Fitting a minibinder to ExbD

A tyrosine on one helix of ExbD marks the site for this minibinder. Nearby lie a pair of isoleucines and a strand bearing phenylalanine and leucine, offering both greasy surface and backbone hydrogen bonds. The target is the biopolymer transporter ExbD from Mucilaginibacter galii, possibly just one domain of it.

Target sequence: MLSAKFKDINSPIQVTTPATKYSMIVCSMHDNNVAVILIRDNKVFLQLNDVALRKQTLLNMALKRKINFNEAELSKFSLIGNFGSPMHQLKSFISQYNNRTHVNLQGIPIDTTANNEFYHWIQEARKAFYLQHRAELHFAIEGEQKQSYPTIKLVIDNLQKQDINKFELVTRSANQAGL

Starting binder, 63 residues: MSAMEQMKELLELILLAGPAVDIEAYGENHRQWTERISDTIVRIHMEDEDGDIESVDVEVPAQ

A model of the two together, with the target as the first chain:
């Protein structure tokens, strides 16, 4: 069922770059009330946009995992926009992080168990945001060009276990420097 | 691959994983939402800053 109403989709050649039309969607992913779940290379990363949220979420996770972070580590983490590391390696990630180089390549552990780290990161971020702002934290899912169904399945299952069923979708073109 | 094609592929995998997922985003100059057309067809709508809407139908497993 092809429709002429979708001329931009059906135009074989002279379309303007589609990424230009979606730049406004990318802008919403930077709102303080949106957390972005990034799926890249079969790994999961989390972007929190609110500095206070980052700090409080790490404090809450530290309590759950019985790890002590000092004030310097907490302050440094609050300046990191996105991350993905097992909790047992998070101190090393924070220590090695700098504004010019990203060293995080492992992803947040995620599986089907009830108490995996990804589940807890989402849960604690939601709690922290609600207490700080009396509002719900919203979620976006960002994919890259190649998608992995098993990883997406794990993410969706873990979100739905917490009654999170509404999302924004975000994608990025690999060649868009101006976006 | 265009941004629309990338979103279609991502939505297909998300809906395969969780057919009850609701896609909704609003901003000053953009909207993104889903509309269930049938048990096996979900329509993605994307409105850009000029008010132009692009739509694509995605086949999904029946609930």
């Amino acid at each position: 069922m092809l429709s002429a109403k979708f001329k931009d989709i059906n135009s074989p050649i002279q379309v303007t770059t589609p990424a230009t039309k979606y730049s406004m969607i990318v802008c919403s992913m930077h709102d303080n009330n949106v957390a972005v779940i990034l799926i890249r290379d079969n790994k999961v990363f989390l972007q929190l946009n609110d500095v206070a949220l980052r700090k409080q979420t790490l404090l809450n996770m530290a309590l759950k995992r019985k790890i002590n972070f000092n004030e310097a580590e907490l302050s440094k983490f609050s300046l990191i926009g996105n991350f993905g590391s097992p909790m047992h390696q998070l101190k090393s990630f924070i220590s090695q992080y700098n504004n010019r180089t990203h060293v995080n390549l492992q992803g947040i552990p995620i599986d089907t168990t009830a108490n995996n780290e990804f589940y807890h990161w989402i849960q604690e971020a939601r709690k922290a945001f609600y207490l700080q702002h009396r509002a719900e934290l919203h979620f976006a899912i960002e994919g890259e060009q190649k998608q992995s169904y098993p990883t997406i399945k794990l993410v969706i299952d873990n979100l739905q276990k917490q009654d999170i069923n509404k999302f924004e979708l975000v994608t990025r073109s690999a060649n868009q420097a101006g976006l | 691959m265009s941004a629309m094609e990338q979103m279609k592929e991502l939505l297909e995998l998300i809906l395969l994983a969780g057919p009850a997922v609701d896609i909704e985003a609003y901003g000053e100059n953009h909207r993104q939402w889903t509309e269930r057309i049938s048990d096996t067809i979900v329509r993605i709508h994307m409105e850009d800053e000029d008010g132009d809407i692009e739509s694509v139908d995605v086949e999904v497993p029946a609930q």

All structures and shifts in binding here are computed, and none has been checked by experiment. The binder lays its first helix against the target's Tyr149, Ile156 and Leu169, and pairs its first strand with the target's strand at Phe167. Each mutant alters the binder and is compared with the current lead, initially the starting design.

What comes of changing leucine 13 to methionine and aspartate 22 to tyrosine? Predicted binding is much weaker, with no reliable placement of the binder. Leu13 rested against the target's Gln147, Tyr149 and Ile152, while Asp22 began the strand pairing beside its Lys166. Either change could be responsible.

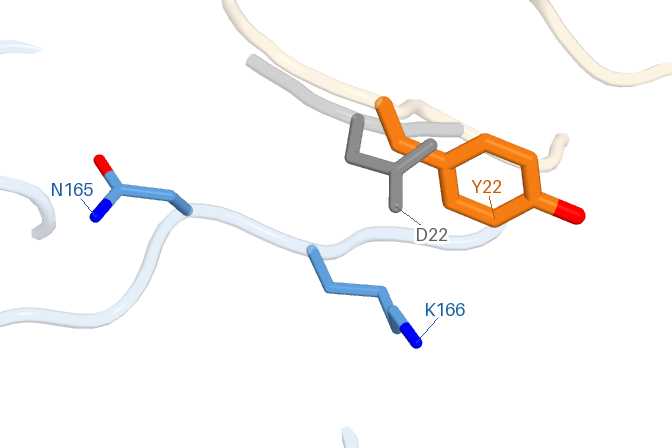
Aspartate 22 to tyrosine, overlaid near the target's Asn165 and Lys166, with the old side chain gray, the new one orange and target residues blue. The close-ups each come from a single predicted structure, whose polar contacts are dashed; the text goes by what most predictions agree on, which may be fewer bonds.

How about alanine 17 to tyrosine with valine 21 to leucine? The mutant is predicted to bind far more weakly, and its position is uncertain. Ala17 sat against the target's Tyr149, Lys153 and Ile156, and Val21 against Phe167. Both replacements are larger, so crowding is plausible.

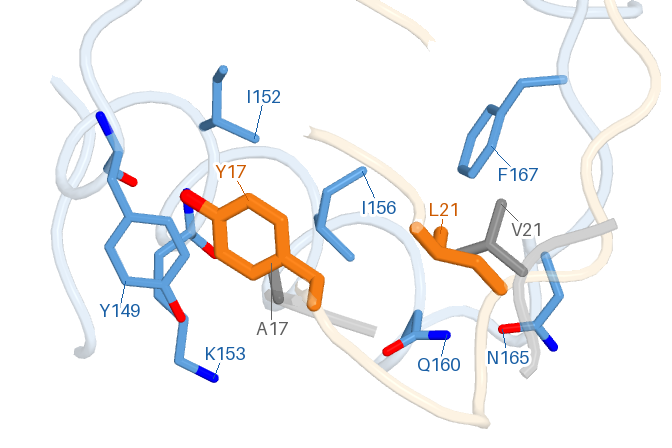
Alanine 17 to tyrosine and valine 21 to leucine, overlaid near the target's Tyr149, Ile156 and Phe167.

What if methionine 7 to glutamine accompanies isoleucine 23 to glutamine? Predicted binding weakens sharply, leaving no dependable model. Helical Met7 covered the target's Leu169, Val170 and Thr171, and Ile23 reached Phe167 and Leu169 from the strand. Polar amides probably suit this oily patch poorly.

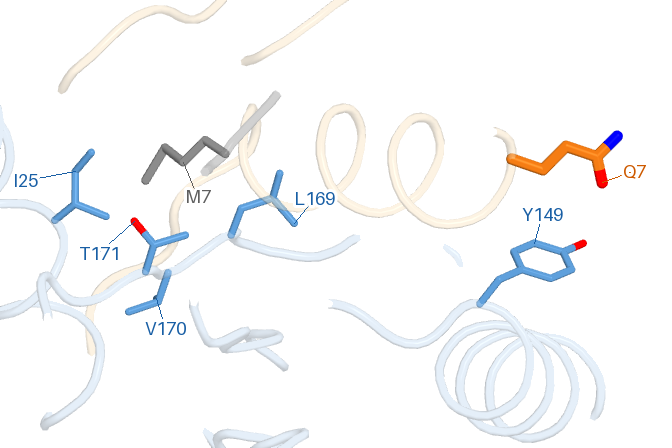
Methionine 7 to glutamine, overlaid near the target's Leu169, Val170 and Thr171.

Does leucine 16 to arginine with serine 55 to alanine make a difference? Predicted binding is about the same, so the current lead stays. The binder shifts, but Arg16 still leans on the target's Tyr149, perhaps through its hydrocarbon stem. In the fourth strand, Ala55 gives up serine's contact with the target's Phe6, apparently at little cost.

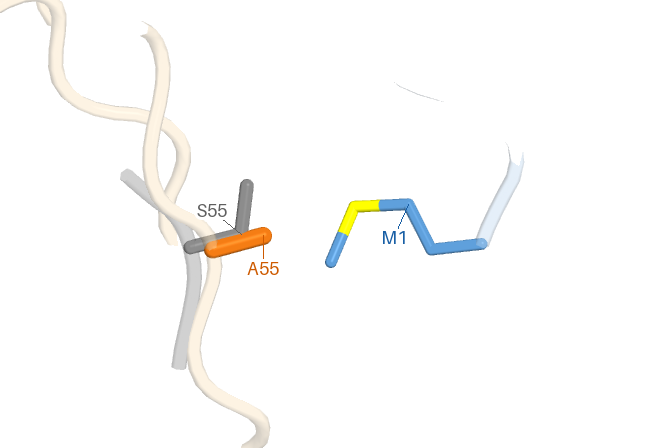
Serine 55 to alanine, overlaid near the target's Met1.

And methionine 7 to glutamine with glutamate 24 to isoleucine? Binding is predicted to be much weaker, and no clear arrangement emerges. Besides making position 7 polar, this removes the charge behind Glu24's salt bridge to the target's Lys166. The two effects cannot be separated.

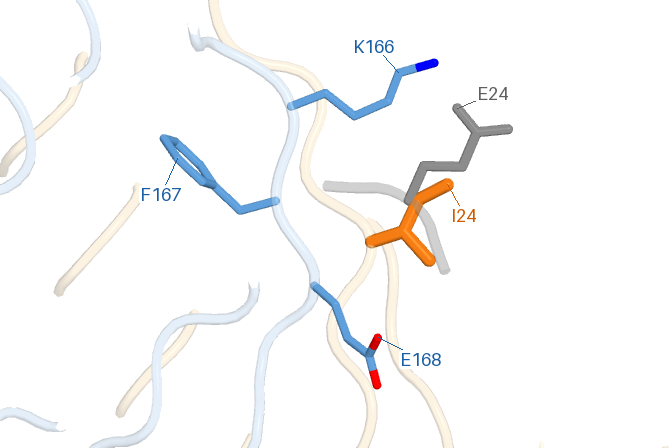
Glutamate 24 to isoleucine, overlaid near the target's Lys166, Phe167 and Glu168.

What does methionine 7 to glutamate do alone? It makes predicted binding far weaker, with the placement unresolved. This isolates position 7: burying a charge where methionine met the target's Leu169 and Val170 is probably costly.

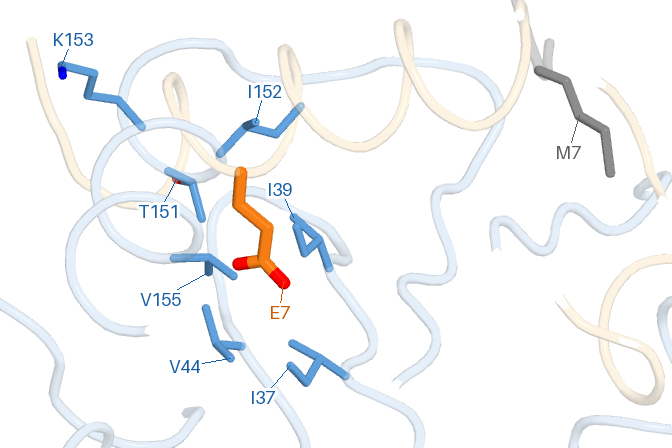
Methionine 7 to glutamate, overlaid with the target's Ile37, Ile39 and Ile152 in view.

How do leucine 11 to alanine and leucine 16 to isoleucine fare? Predicted binding is weaker, and the modelled position is doubtful. The binder's leucines touched the target's Leu169 and Tyr149, respectively. Alanine has less reach, and isoleucine, branched near the backbone, is less comfortable in a helix, so either might contribute.

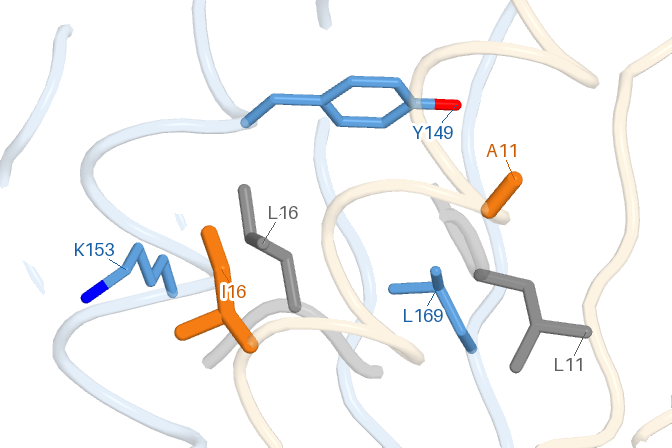
Leucine 11 to alanine and leucine 16 to isoleucine, near the target's Tyr149, Lys153 and Leu169.

What follows from isoleucine 14 to methionine plus glutamate 49 to proline? Much weaker predicted binding, without a trustworthy complex. Ile14 nestled against the target's Ile156 and Leu169, where flexible methionine may fit less well. Glu49 had no lasting target contact, though proline could disturb its loop.

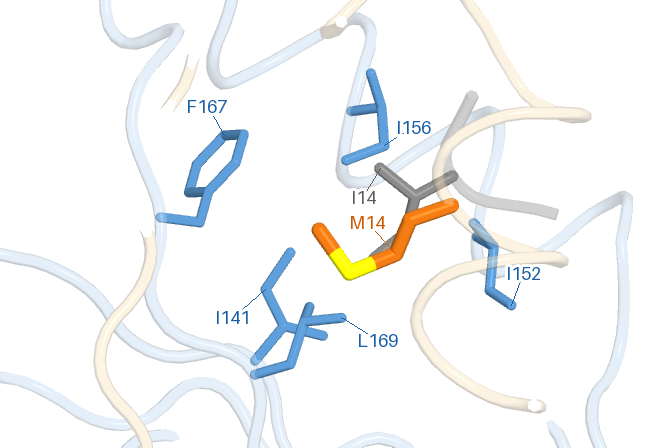
Isoleucine 14 to methionine, overlaid near the target's Ile156, Phe167 and Leu169.

What about aspartate 22 to glutamine and alanine 25 to serine? The prediction is weaker binding and an uncertain placement. Asp22 made backbone hydrogen bonds with the target's Asn165 and Phe167, and Ala25 touched Glu168. Both replacements retain those backbone groups, so the lost charge near the target's Lys166 or the added hydroxyl may matter.

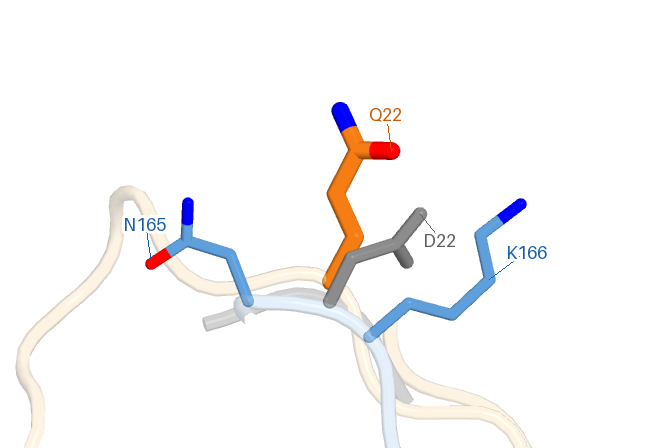
Aspartate 22 to glutamine, overlaid near the target's Asn165 and Lys166.

What happens with just aspartate 22 to lysine? Predicted binding becomes far weaker, and the model cannot place the binder reliably. The new positive charge could repel the target's Lys166. Tyrosine and glutamine also removed the acid here, consistent with a preference for negative charge.

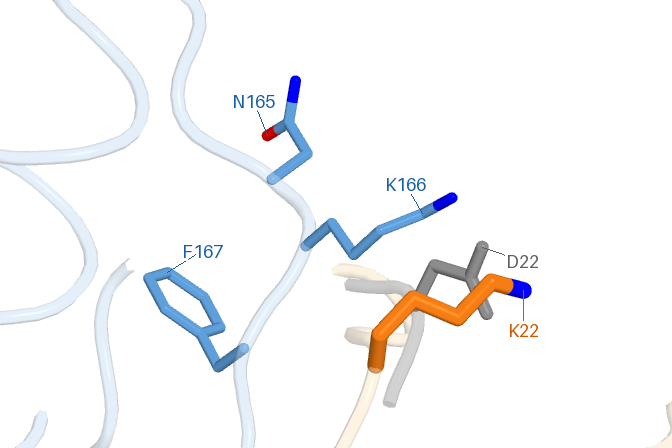
Aspartate 22 to lysine, overlaid near the target's Asn165, Lys166 and Phe167.

How does methionine 7 to leucine do alongside glutamate 49 to lysine? Much weaker binding is predicted, with no settled position. Leucine stays hydrophobic, so the patch around the target's Leu169 may need methionine's long, unbranched shape, which would also fit the glutamine and glutamate results. The charge reversal in the binder's loop could contribute too.

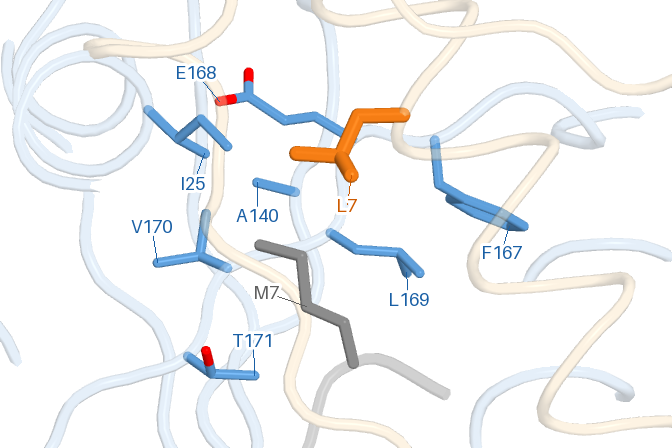
Methionine 7 to leucine, overlaid near the target's Leu169, Val170 and Thr171.

What does isoleucine 23 to valine do alone? Predicted binding is much stronger, and this becomes the current lead. Valine keeps the contact with the target's Phe167 but lets go of Leu169, and the binder shifts. Its Leu10 now reaches the target's Ile152, while Glu24 leaves Lys166 and gains a backbone hydrogen bond with Leu169. One carbon less may let the strands pair more fully while keeping the hydrophobic character that glutamine lacked.

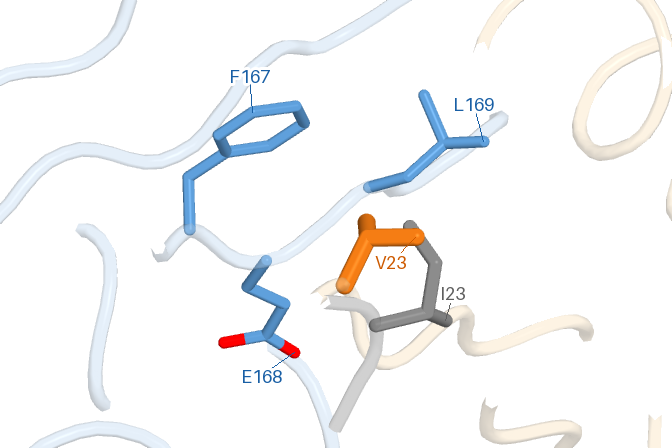
Isoleucine 23 to valine, overlaid near the target's Phe167, Glu168 and Leu169.

What of leucine 10 to histidine with glutamate 24 to aspartate? Predicted binding is far weaker than the current lead's, and the placement is unclear. Leu10 lay against the target's Ile152 and Leu169, an unlikely home for a polar ring. Aspartate, less suited to strands, might also loosen Glu24's backbone pairing with the target's Phe167 and Leu169.

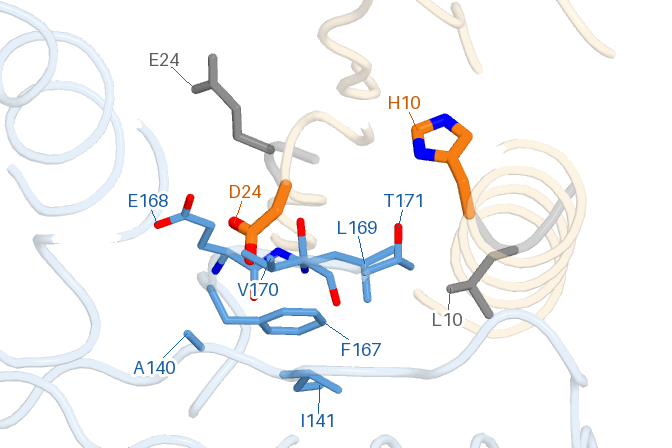
Leucine 10 to histidine and glutamate 24 to aspartate, overlaid near the target's Phe167 and Leu169.

And alanine 20 to glycine with glutamate 24 to isoleucine? This mutant is predicted to bind much more weakly. In the loop, Gly20 only brushes the target's Asn165, whereas alanine also grazed Gln160. Ile24 keeps the backbone bond to Leu169 but loses the one to Phe167. As the binder moves, its Val23 regains the target's Leu169, but Met7 leaves Thr171 and Leu10 leaves Ile152 and Leu169. That loosened helix may explain the loss.

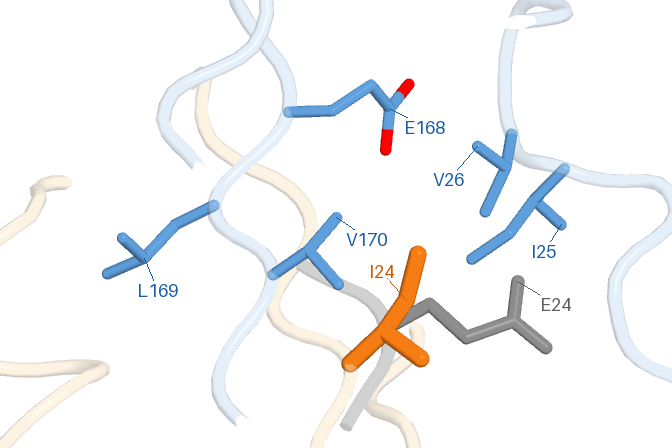
Glutamate 24 to isoleucine, overlaid near the target's Glu168, Leu169 and Val170.

What comes of glycine 18 to histidine with asparagine 29 to aspartate? Much stronger predicted binding makes this the current lead, with Val23 retained. Just past the binder's helix, glycine merely skimmed the target's Ile156 and Gln160; histidine lies against both and Lys153. In another loop, Asp29 grazes the target's Met24 and Ile25, where asparagine grazed Lys21. The binder's Leu10 and Ile14 gain contact with the target's Tyr149, and Leu13 gains a backbone hydrogen bond to it, although Ala17 leaves Lys153 and Val21 leaves Gln160. Histidine filling unused space is a plausible explanation, but neither change is tested alone.

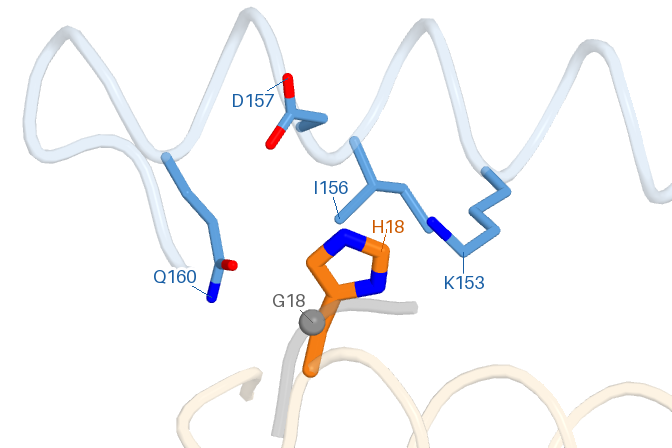
Glycine 18 to histidine, near the target's Lys153, Ile156, Asp157 and Gln160.

How do glutamine 6 to threonine and leucine 13 to tryptophan fare? Predicted binding is weaker, so neither is kept. Thr6 meets the target's Gln145 more fully, and Trp13 touches Tyr149 and Lys153 but loses the backbone hydrogen bond. The binder's His18 and Tyr26 gain contacts with the target's Asp157 and Tyr22, respectively, yet Leu10 and Ile14 leave Ile152, and Ile14 leaves Tyr149. The bulky ring may prop the helices apart.

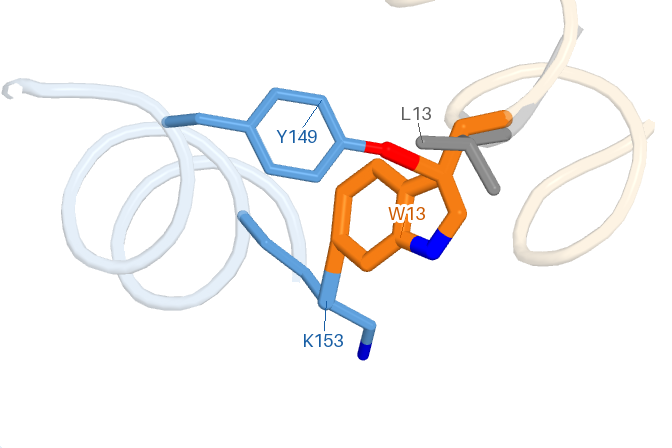
Leucine 13 to tryptophan, near the target's Tyr149 and Lys153.

The best design overall carries isoleucine 23 to valine, glycine 18 to histidine and asparagine 29 to aspartate. Its interface is modelled with confidence, and its predicted binding is much stronger than the starting design's.

Final binder: MSAMEQMKELLELILLAHPAVDVEAYGEDHRQWTERISDTIVRIHMEDEDGDIESVDVEVPAQ

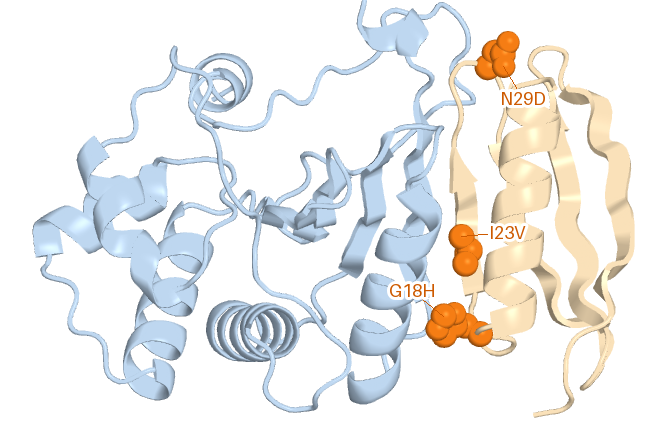
The final complex, with the target pale blue, the binder pale orange and the changed side chains as orange spheres.

The predictions favor a binder that covers the target's helix while pairing with its strand. On the binder's helix, that means methionine at 7 against the target's Thr171, and aliphatic Leu10, Leu13 and Ile14 around its Tyr149, Ile152, Ile156 and Leu169. Histidine at 18, tested only with Asp29, extends that coverage to the target's Lys153 and Gln160.

Along the binder's strand, they favor aspartate at 22, which forms a salt bridge with the target's Lys166 in the final model, and a compact valine at 23 against Phe167. The backbones of Asp22, Glu24 and Tyr26 pair with the target from Asn165 to Thr171. The clearest things to avoid are a negative charge at binder position 7 and a positive one at 22. Paired changes also suggest caution with polar side chains at 10 and 23, large rings at 13 and 17, and replacing Glu24.